The starting design is a 123-residue nanobody that sits against a helical face of an IrrE N-terminal-like domain-containing protein from Ammonifex. The structures and changes in binding described here all come from computation, with nothing measured in the lab.

Target: MLAERIRACVEGVISIYGLVHPEELAERLGLTVVEVRDSLKAVRGAFICKKGLKLVCIDANLPTLHRHAAVLHECGHYLLHPGENRFFIESRTFLPSGRKELEATLFALFYLVEWNRDLLERLEHNLHRFAKAHGLPLRVAEVAAAALRKSEENRKLPQKIMGGL

Starting nanobody: QVKLEESGGGSVQAGGSLRLSCAASGHNFSPVSMGWFRQVPGKEREGVARIRAGDGSTWYADSVRDRFTISQDNAKNTVYLQMNSLKLEDTAIYYCTLMPNYNPGEPVVPLVWGQGTQVTVSS

Co-folded model of the target and the binder:
């Protein structure tokens, strides 16, 4: 799954559900956000589907920005990886989770770039610092930055000449 | 809130035709496509047809190509599925969906599902 496709998914989500607080997005998707205090230290969030109830379980001790990212990460799994229970584990490395975890984390980062624009501007559009502030891995920020640069390059040239305008 | 209202389902004899409609209500539909999935009981949902909102490009599953036609009325946010030469294997619940504006033929991620409408083809 290319980062460009995840970005298009986020654009569709915003168009359909609005650019809203991460927990409001989860609610609009039909997910129930609950806090868990008895989690393992490394578990930041989980998506659990049980008896038709779709839960996003979030570590109650997460800083606010990390909580936003964790909620959006689980929303990404819900949309991109239907039918699967998932655990989001805070890690110093990205590798343990593979492609599906990358996709869900990219979903979160692309949504946050639009939703938390004030912070992005305060960080002078430094996507690595922005991702770090949300508790997201540096490698995900690198993948997202590459996709955003490619999109800007494509927009610098007219896709169609407007007949002598 | 976004709502998808499907209509046009029902029973028909093999070789017959049906026309499904799906109206989307809500705001900010510009970067999304509309389409149809179907589900035979006991099987996974499968894509049937979709149409890209911006340029109207279409995609069809091989099993329905040349028999089904998808079209849209952008002014009404409505998509139609004309189903001709219906076969017994076309019997399914048909779901309208909204999805990201991917290129035709690319894998899709449905973002909104309709409630489904039953199509039954009998001999």
């Amino acid at each position: 799954m290319l980062a460009e496709r995840i970005r298009a998914c986020v654009e569709g989500v915003i168009s359909i559900y609005g650019l809203v607080h991460p927990e409001e997005l989860a609610e609009r998707l039909g997910l129930t956000v609950v806090e868990v205090r008895d989690s393992l230290k490394a578990v930041r969030g989980a998506f659990i589907c049980k008896k038709g109830l779709k839960l996003v379980c979030i570590d109650a001790n997460l800083p606010t920005l990390h909580r936003h990212a964790a909620v959006l990460h689980e929303c990404g799994h819900y949309l991109l990886h239907p039918g699967e229970n998932r655990f989001f584990i805070e890690s110093r490395t990205f590798l343990p989770s593979g492609r599906k975890e990358l996709e869900a984390t990219l979903f979160a980062l692309f949504y946050l770039v639009e939703w938390n624009r004030d912070l992005l501007e305060r960080l002078e559009h430094n996507l690595h610092r922005f991702a770090k502030a949300h508790g997201l891995p540096l490698r995900v920020a690198e993948v997202a930055a590459a996709a955003l640069r490619k999109s800007e390059e494509n927009r610098k040239l007219p896709q169609k000449i407007m007949g002598g305008l | 809130q976004v709502k998808l209202e499907e209509s046009g389902g029902g029973s028909v004899q093999a070789g017959g035709s049906l026309r499904l409609s799906c109206a989307a209500s809500g705001h900010n539909f510009s970067p999304v496509s509309m389409g149809w999935f179907r589900q035979v009981p006991g099987k996974e949902r499968e894509g049937v047809a979709r149409i890209r909102a911006g340029d109207g490009s279409t995609w069809y599953a091989d099993s329905v190509r040349d028999r089904f036609t998808i079209s849209q009325d952008n002014a009404k946010n409505t998509v139609y599925l004309q189903m001709n030469s219906l076969k017994l294997e076309d019997t399914a619940i048909y779901y309208c969906t909204l999805m990201p504006n991917y290129n035709p033929g690319e894998p899709v991620v449905p973002l909104v599902w309709g409630q489904g409408t039953q199509v039954t083809v009998s001999s």

Numbering runs sequentially along each chain, without an antibody scheme, and residues are the nanobody's unless marked as the target's. CDR1 lies against target G12, S15 and I16. CDR3 covers more ground, from a salt bridge between E106 and target R5 to L111, which nestles among target G12, V13, I16 and L79.

How does predicted binding shift, if at all, with S30R+V109I? S30 in CDR1 grazes target S15, and V109 in CDR3 rests on target L80.

Prediction: It shifts upward, and both mutations are kept. R30 packs against target S15 and forms a backbone hydrogen bond with it, while I109 reaches target C9 as well as L80. The added packing may outweigh the loss of E106's salt bridge and a few other contacts.

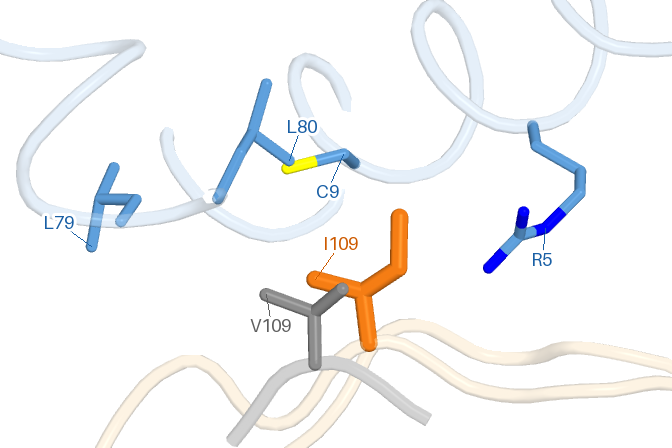
V109I beside target R5, C9, L79 and L80, with the old side chain gray, the new one orange and target residues blue. Throughout, dashed lines are the polar contacts of just the one model drawn; the text goes by what most predictions agree on, which may be fewer bonds.

Is R30Y+P100W expected to at least match the best design so far? R30 lies against target S15, and P100 against target A8, C9 and G12.

Prediction: No, it falls far short, with no reliable pose. Those small target residues let the loop come close to the helix, probably too close to admit a tryptophan, though R30Y may contribute.

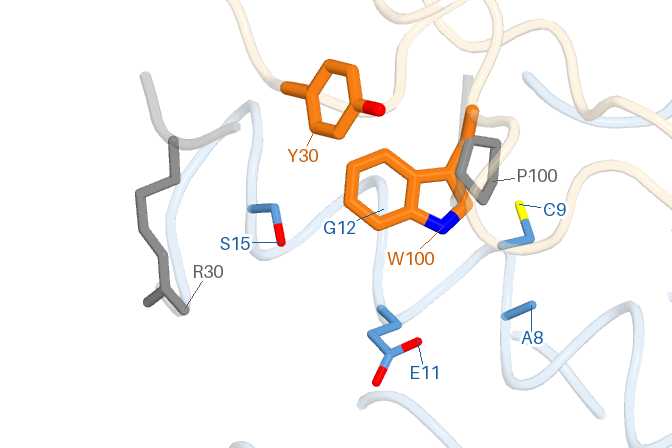
P100W and R30Y with target A8, C9, E11, G12 and S15.

Does P31R+N101Y+N103L improve the modelled fit? None of these positions holds a steady contact in the best design so far.

Prediction: Yes, binding improves, in a different pose, and all three carry forward. R31 forms salt bridges with target E4 and E11, Y101 packs on target A8, and L103 leans on target R5. Charge pairing and added packing are both plausible reasons.

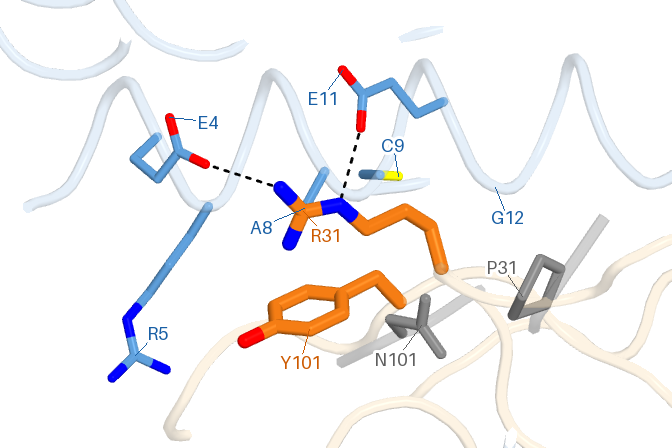
P31R and N101Y with target E4, R5, A8, C9, E11 and G12, the old binder overlaid on the new pose.

Is L98S+Y101F+P104Q expected to raise or lower affinity? L98 packs on target I16 and Y101 on target A8, while P104 has no lasting contact.

Prediction: It is expected to lower it. F101 still meets target A8 and Q104 stays unengaged, but S98 only brushes target I16. Losing that hydrophobic contact is the likeliest cost.

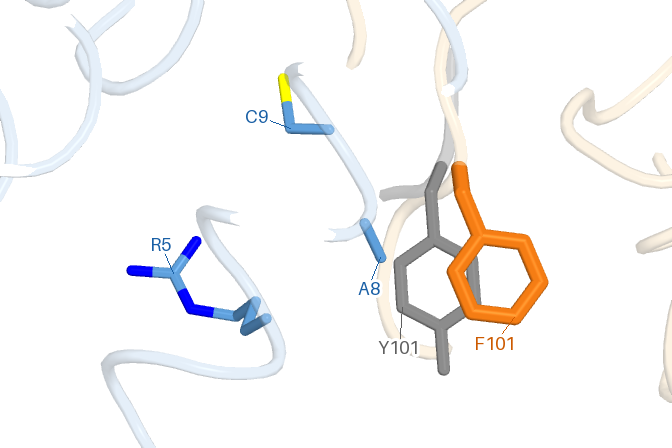
Y101F with target R5, A8 and C9.

Does L103V+I109W outperform the best design so far in the model? L103 rests on target R5, and I109 now sits against target Y78, L79 and P82.

Prediction: No, it underperforms badly, and no convincing pose emerges. Tryptophan may overfill a site that suits isoleucine, and the shorter valine may lose reach.

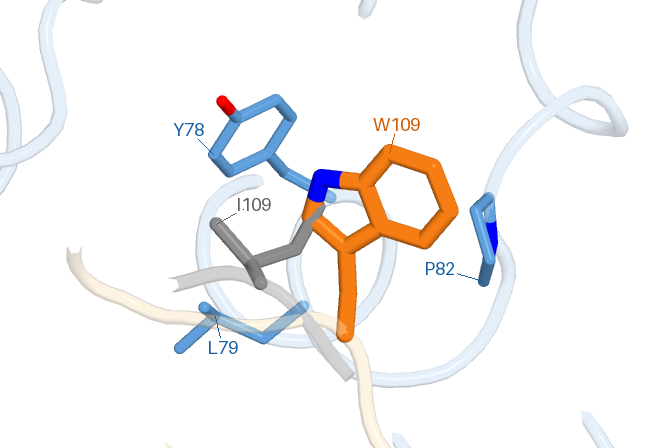
I109W with target Y78, L79 and P82.

Which way does F29Y+R30Q+Y101E move predicted binding? F29 skims target S15, R30 no longer has a steady partner, and Y101 covers target A8.

Prediction: Sharply downward. The pose shifts, and although Y29 meets target I16 and Q30 hydrogen-bonds to target S15, both E101 and R31 lose their packing on target A8. A glutamate may be unwelcome near the target's acidic E4 and E11.

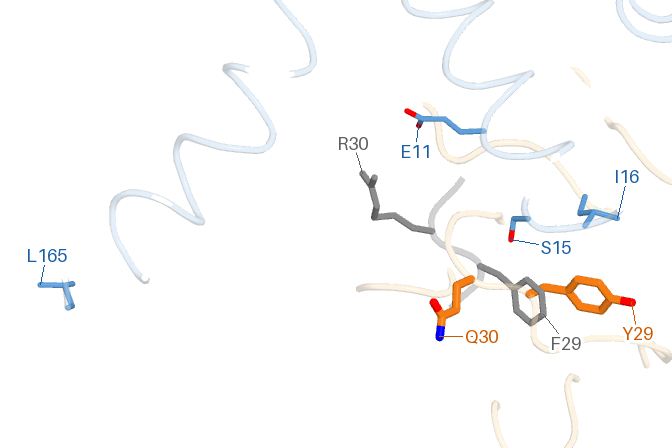
F29Y and R30Q with target E11, S15, I16 and L165.

Should F29L+P107R+L111G bind at least as well as the best design so far? F29 grazes target S15 and P107 rests on target P82. L111 packs against target V13, I16 and Y17, with a backbone hydrogen bond to the last.

Prediction: No, it misses by a wide margin. In a shifted pose, R107 gains a hydrogen bond to the backbone of target Y78, but G111 makes only glancing contact. Removing the leucine probably leaves a hydrophobic patch uncovered.

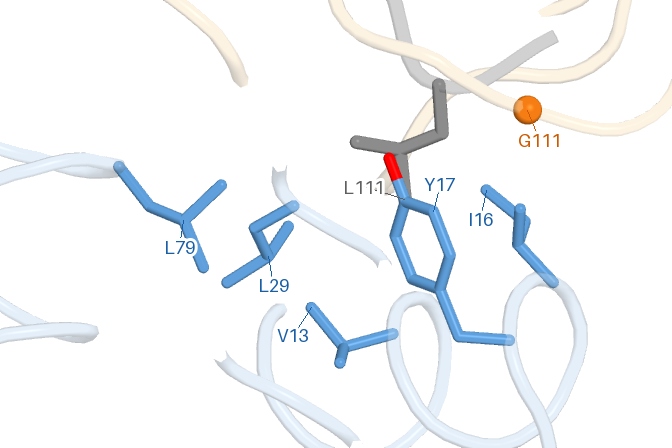
L111G with target V13, I16, Y17, L29 and L79.

Does F29L+G54I+L111I give a better modelled fit? F29 is marginal at target S15, G54 in CDR2 has no steady contact, and L111 fills the patch at target V13, I16 and Y17.

Prediction: No, binding worsens greatly, without a dependable pose. Isoleucine is as hydrophobic as leucine but branches closer to the backbone, so shape may matter here. Replacing G54 could also strain its loop.

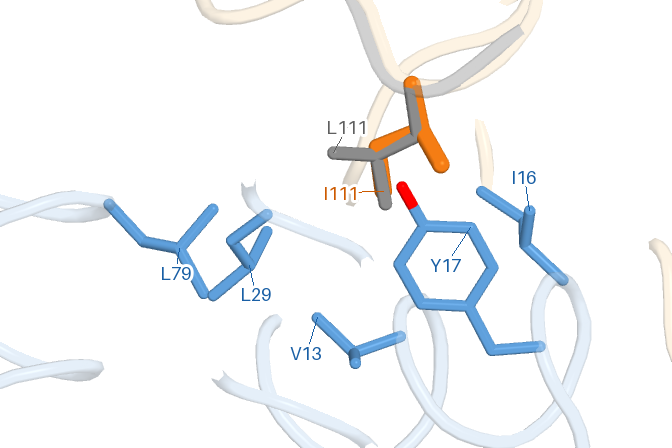
L111I with target V13, I16, Y17, L29 and L79, the variant overlaid on the earlier pose.

Is R31N+D55H+L98M expected to enhance or reduce affinity? R31 pairs with target E4 and E11, D55 has no regular partner, and L98 touches target I16.

Prediction: It is expected to reduce it greatly, and the model finds no settled pose. Short, neutral asparagine cannot replace arginine's salt bridges, a likely cost, although L98M also alters a contact residue.

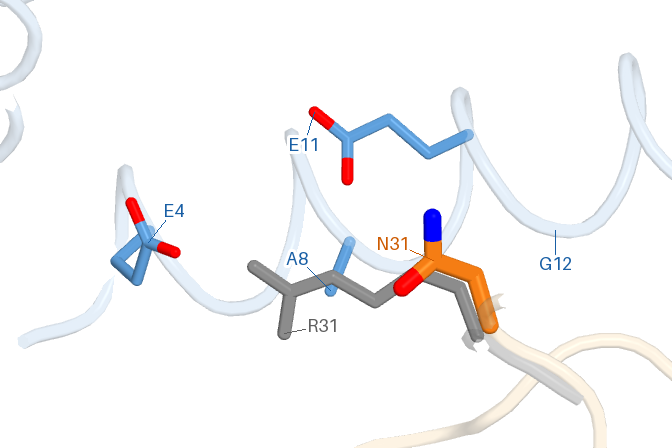
R31N with target E4, A8, E11 and G12, the variant overlaid on the earlier pose.

Is R30S+A53P+E106G predicted to beat the best design so far? None of the three residues touches the target consistently.

Prediction: No, it underperforms. The replacements make no steady contacts either, yet the pose shifts and L98 comes off target I16. Local contacts do not explain this, though proline and glycine could change the loops' shapes.

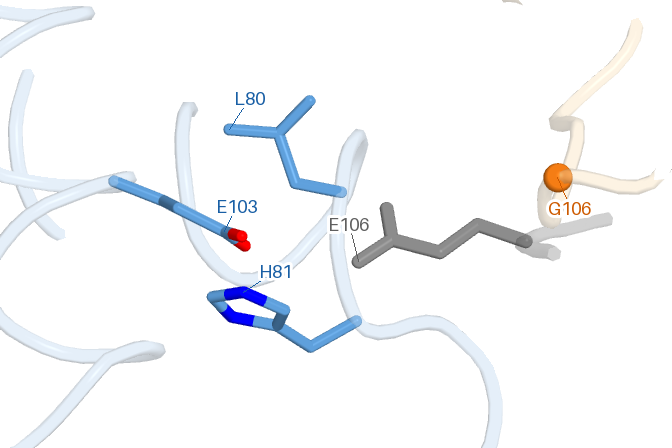
E106G with target L80, H81 and E103.

What happens to computed binding with P104T+V112P? P104 has no stable contact, and V112 just brushes target I16.

Prediction: It drops steeply. P112 packs on target I16, but the pose shifts, L111 loses that same residue, and I109 leaves target P82. Proline may distort the backbone next to L111.

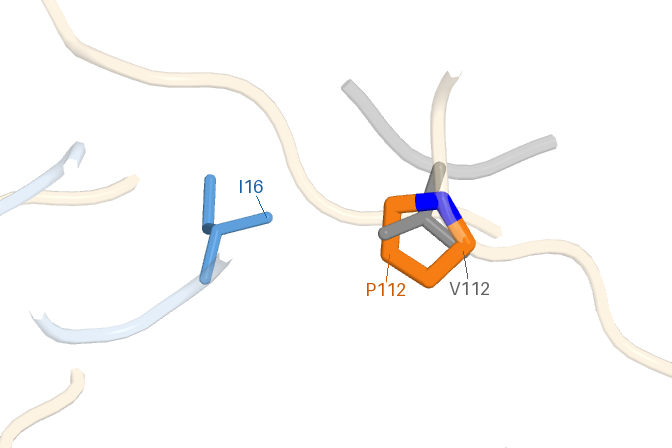
V112P with target I16.

Is V32T+L111F expected to hold its own against the best design so far? V32 lies on target G12 and I16, and L111 on target V13, I16 and Y17.

Prediction: No, it falls well below, with no trustworthy pose. Threonine brings a hydroxyl to a nonpolar contact, and phenylalanine may be too bulky for the leucine's site. Either could be responsible.

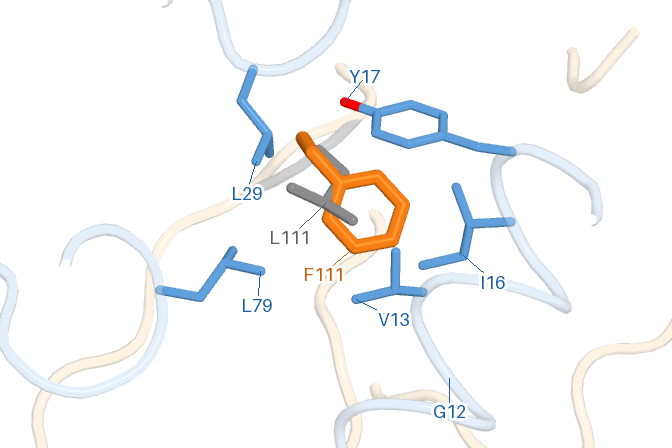
L111F with target G12, V13, I16, Y17, L29 and L79, the variant overlaid on the earlier pose.

Does L98M+L111Y improve modelled complementarity? Both leucines press on target I16, and L111 also meets target V13 and Y17.

Prediction: No, binding is much worse and the pose uncertain. Smaller, differently branched and aromatic replacements at 111 have now all fared poorly. That suggests a close fit for leucine, though none was tried alone.

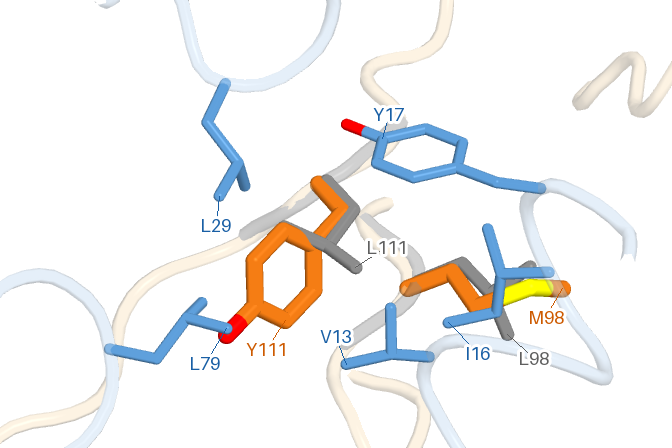
L111Y and L98M with target V13, I16, Y17, L29 and L79, the variant overlaid on the earlier pose.

Is F29Y+V32Q expected to strengthen or weaken binding? F29 lightly touches target S15, while V32 packs on target G12 and I16.

Prediction: It is expected to weaken it severely, leaving no clear pose. Like threonine, glutamine puts polar atoms where valine meets a nonpolar surface. F29Y also appeared in an earlier losing variant, so it may share the blame.

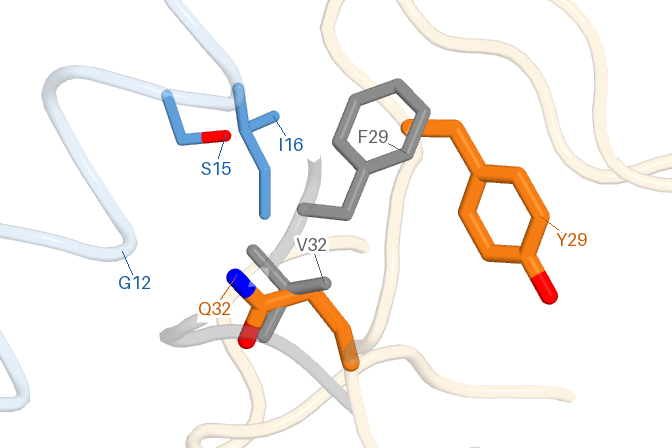
V32Q and F29Y with target G12, S15 and I16.

Does P104D+V108K come out ahead of the best design so far in the model? Neither CDR3 residue has a steady contact.

Prediction: Yes, it outperforms, and both mutations are kept. D104 forms a salt bridge with target R5, which the neutral glutamine and threonine could not offer. As the pose shifts, L103 gains target L2 and E103, and Y102 gains target C9. K108 stays unengaged, so the aspartate is the likelier contributor.

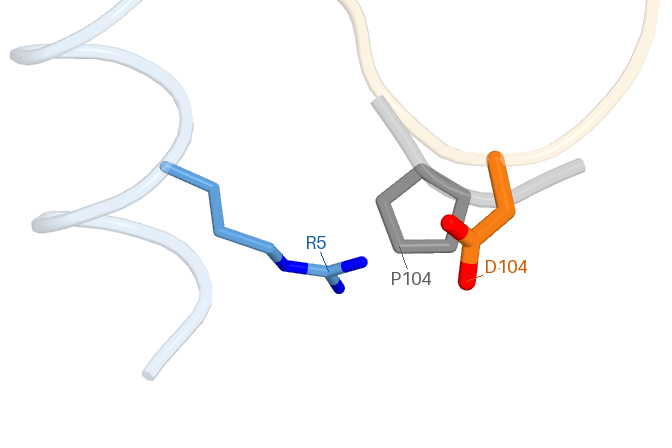
P104D with target R5.

How does predicted binding respond to R30S+L103N+E106G? R30 skims target S15 and G164, L103 packs among target L2, R5, I6 and E103, and E106 has no steady partner.

Prediction: It falls a long way. N103 holds no lasting contact, the pose shifts, and R31 loses packing on target A8 and E11. The other two mutations also featured in a milder loss, hinting that giving up this leucine adds to the damage.

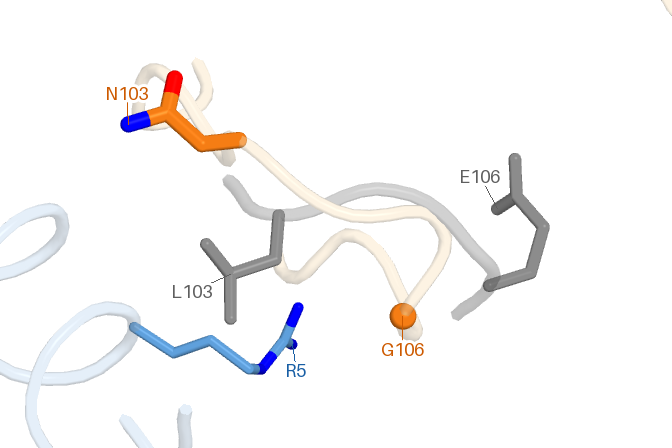
L103N and E106G with target R5, the old binder overlaid on the new pose.

The best design overall carries S30R+P31R+N101Y+N103L+P104D+V108K+V109I. It is predicted to bind far better than the start, with a confidently modelled interface.

Final nanobody: QVKLEESGGGSVQAGGSLRLSCAASGHNFRRVSMGWFRQVPGKEREGVARIRAGDGSTWYADSVRDRFTISQDNAKNTVYLQMNSLKLEDTAIYYCTLMPYYLDGEPKIPLVWGQGTQVTVSS

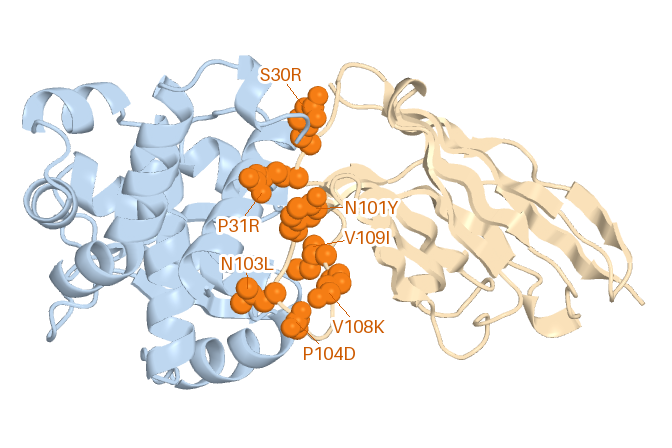
The final complex, with the target pale blue, the binder pale orange and side chains that differ from the start as orange spheres.

For this target, the predictions favor a closely fitted hydrophobic center with complementary charges beside it. L111 covers target V13, I16 and Y17, with V32 and L98 joining it on target I16. Compact P100 lies against target C9, G12 and V13, and Y102 meets target C9 and L79. P107 and I109 cover the area around target P82, while L103 reaches target L2 and I6. The favored charges are positive at 31, facing target E11, and negative at 104, facing target R5.

The predictions argue against aromatic bulk at 100, 109 and 111, polar side chains at 32, 98 and 103, an acid at 101, and proline at 112. Even conservative swaps of the leucines appear risky. Because every variant combined mutations, these preferences for individual positions remain inferences.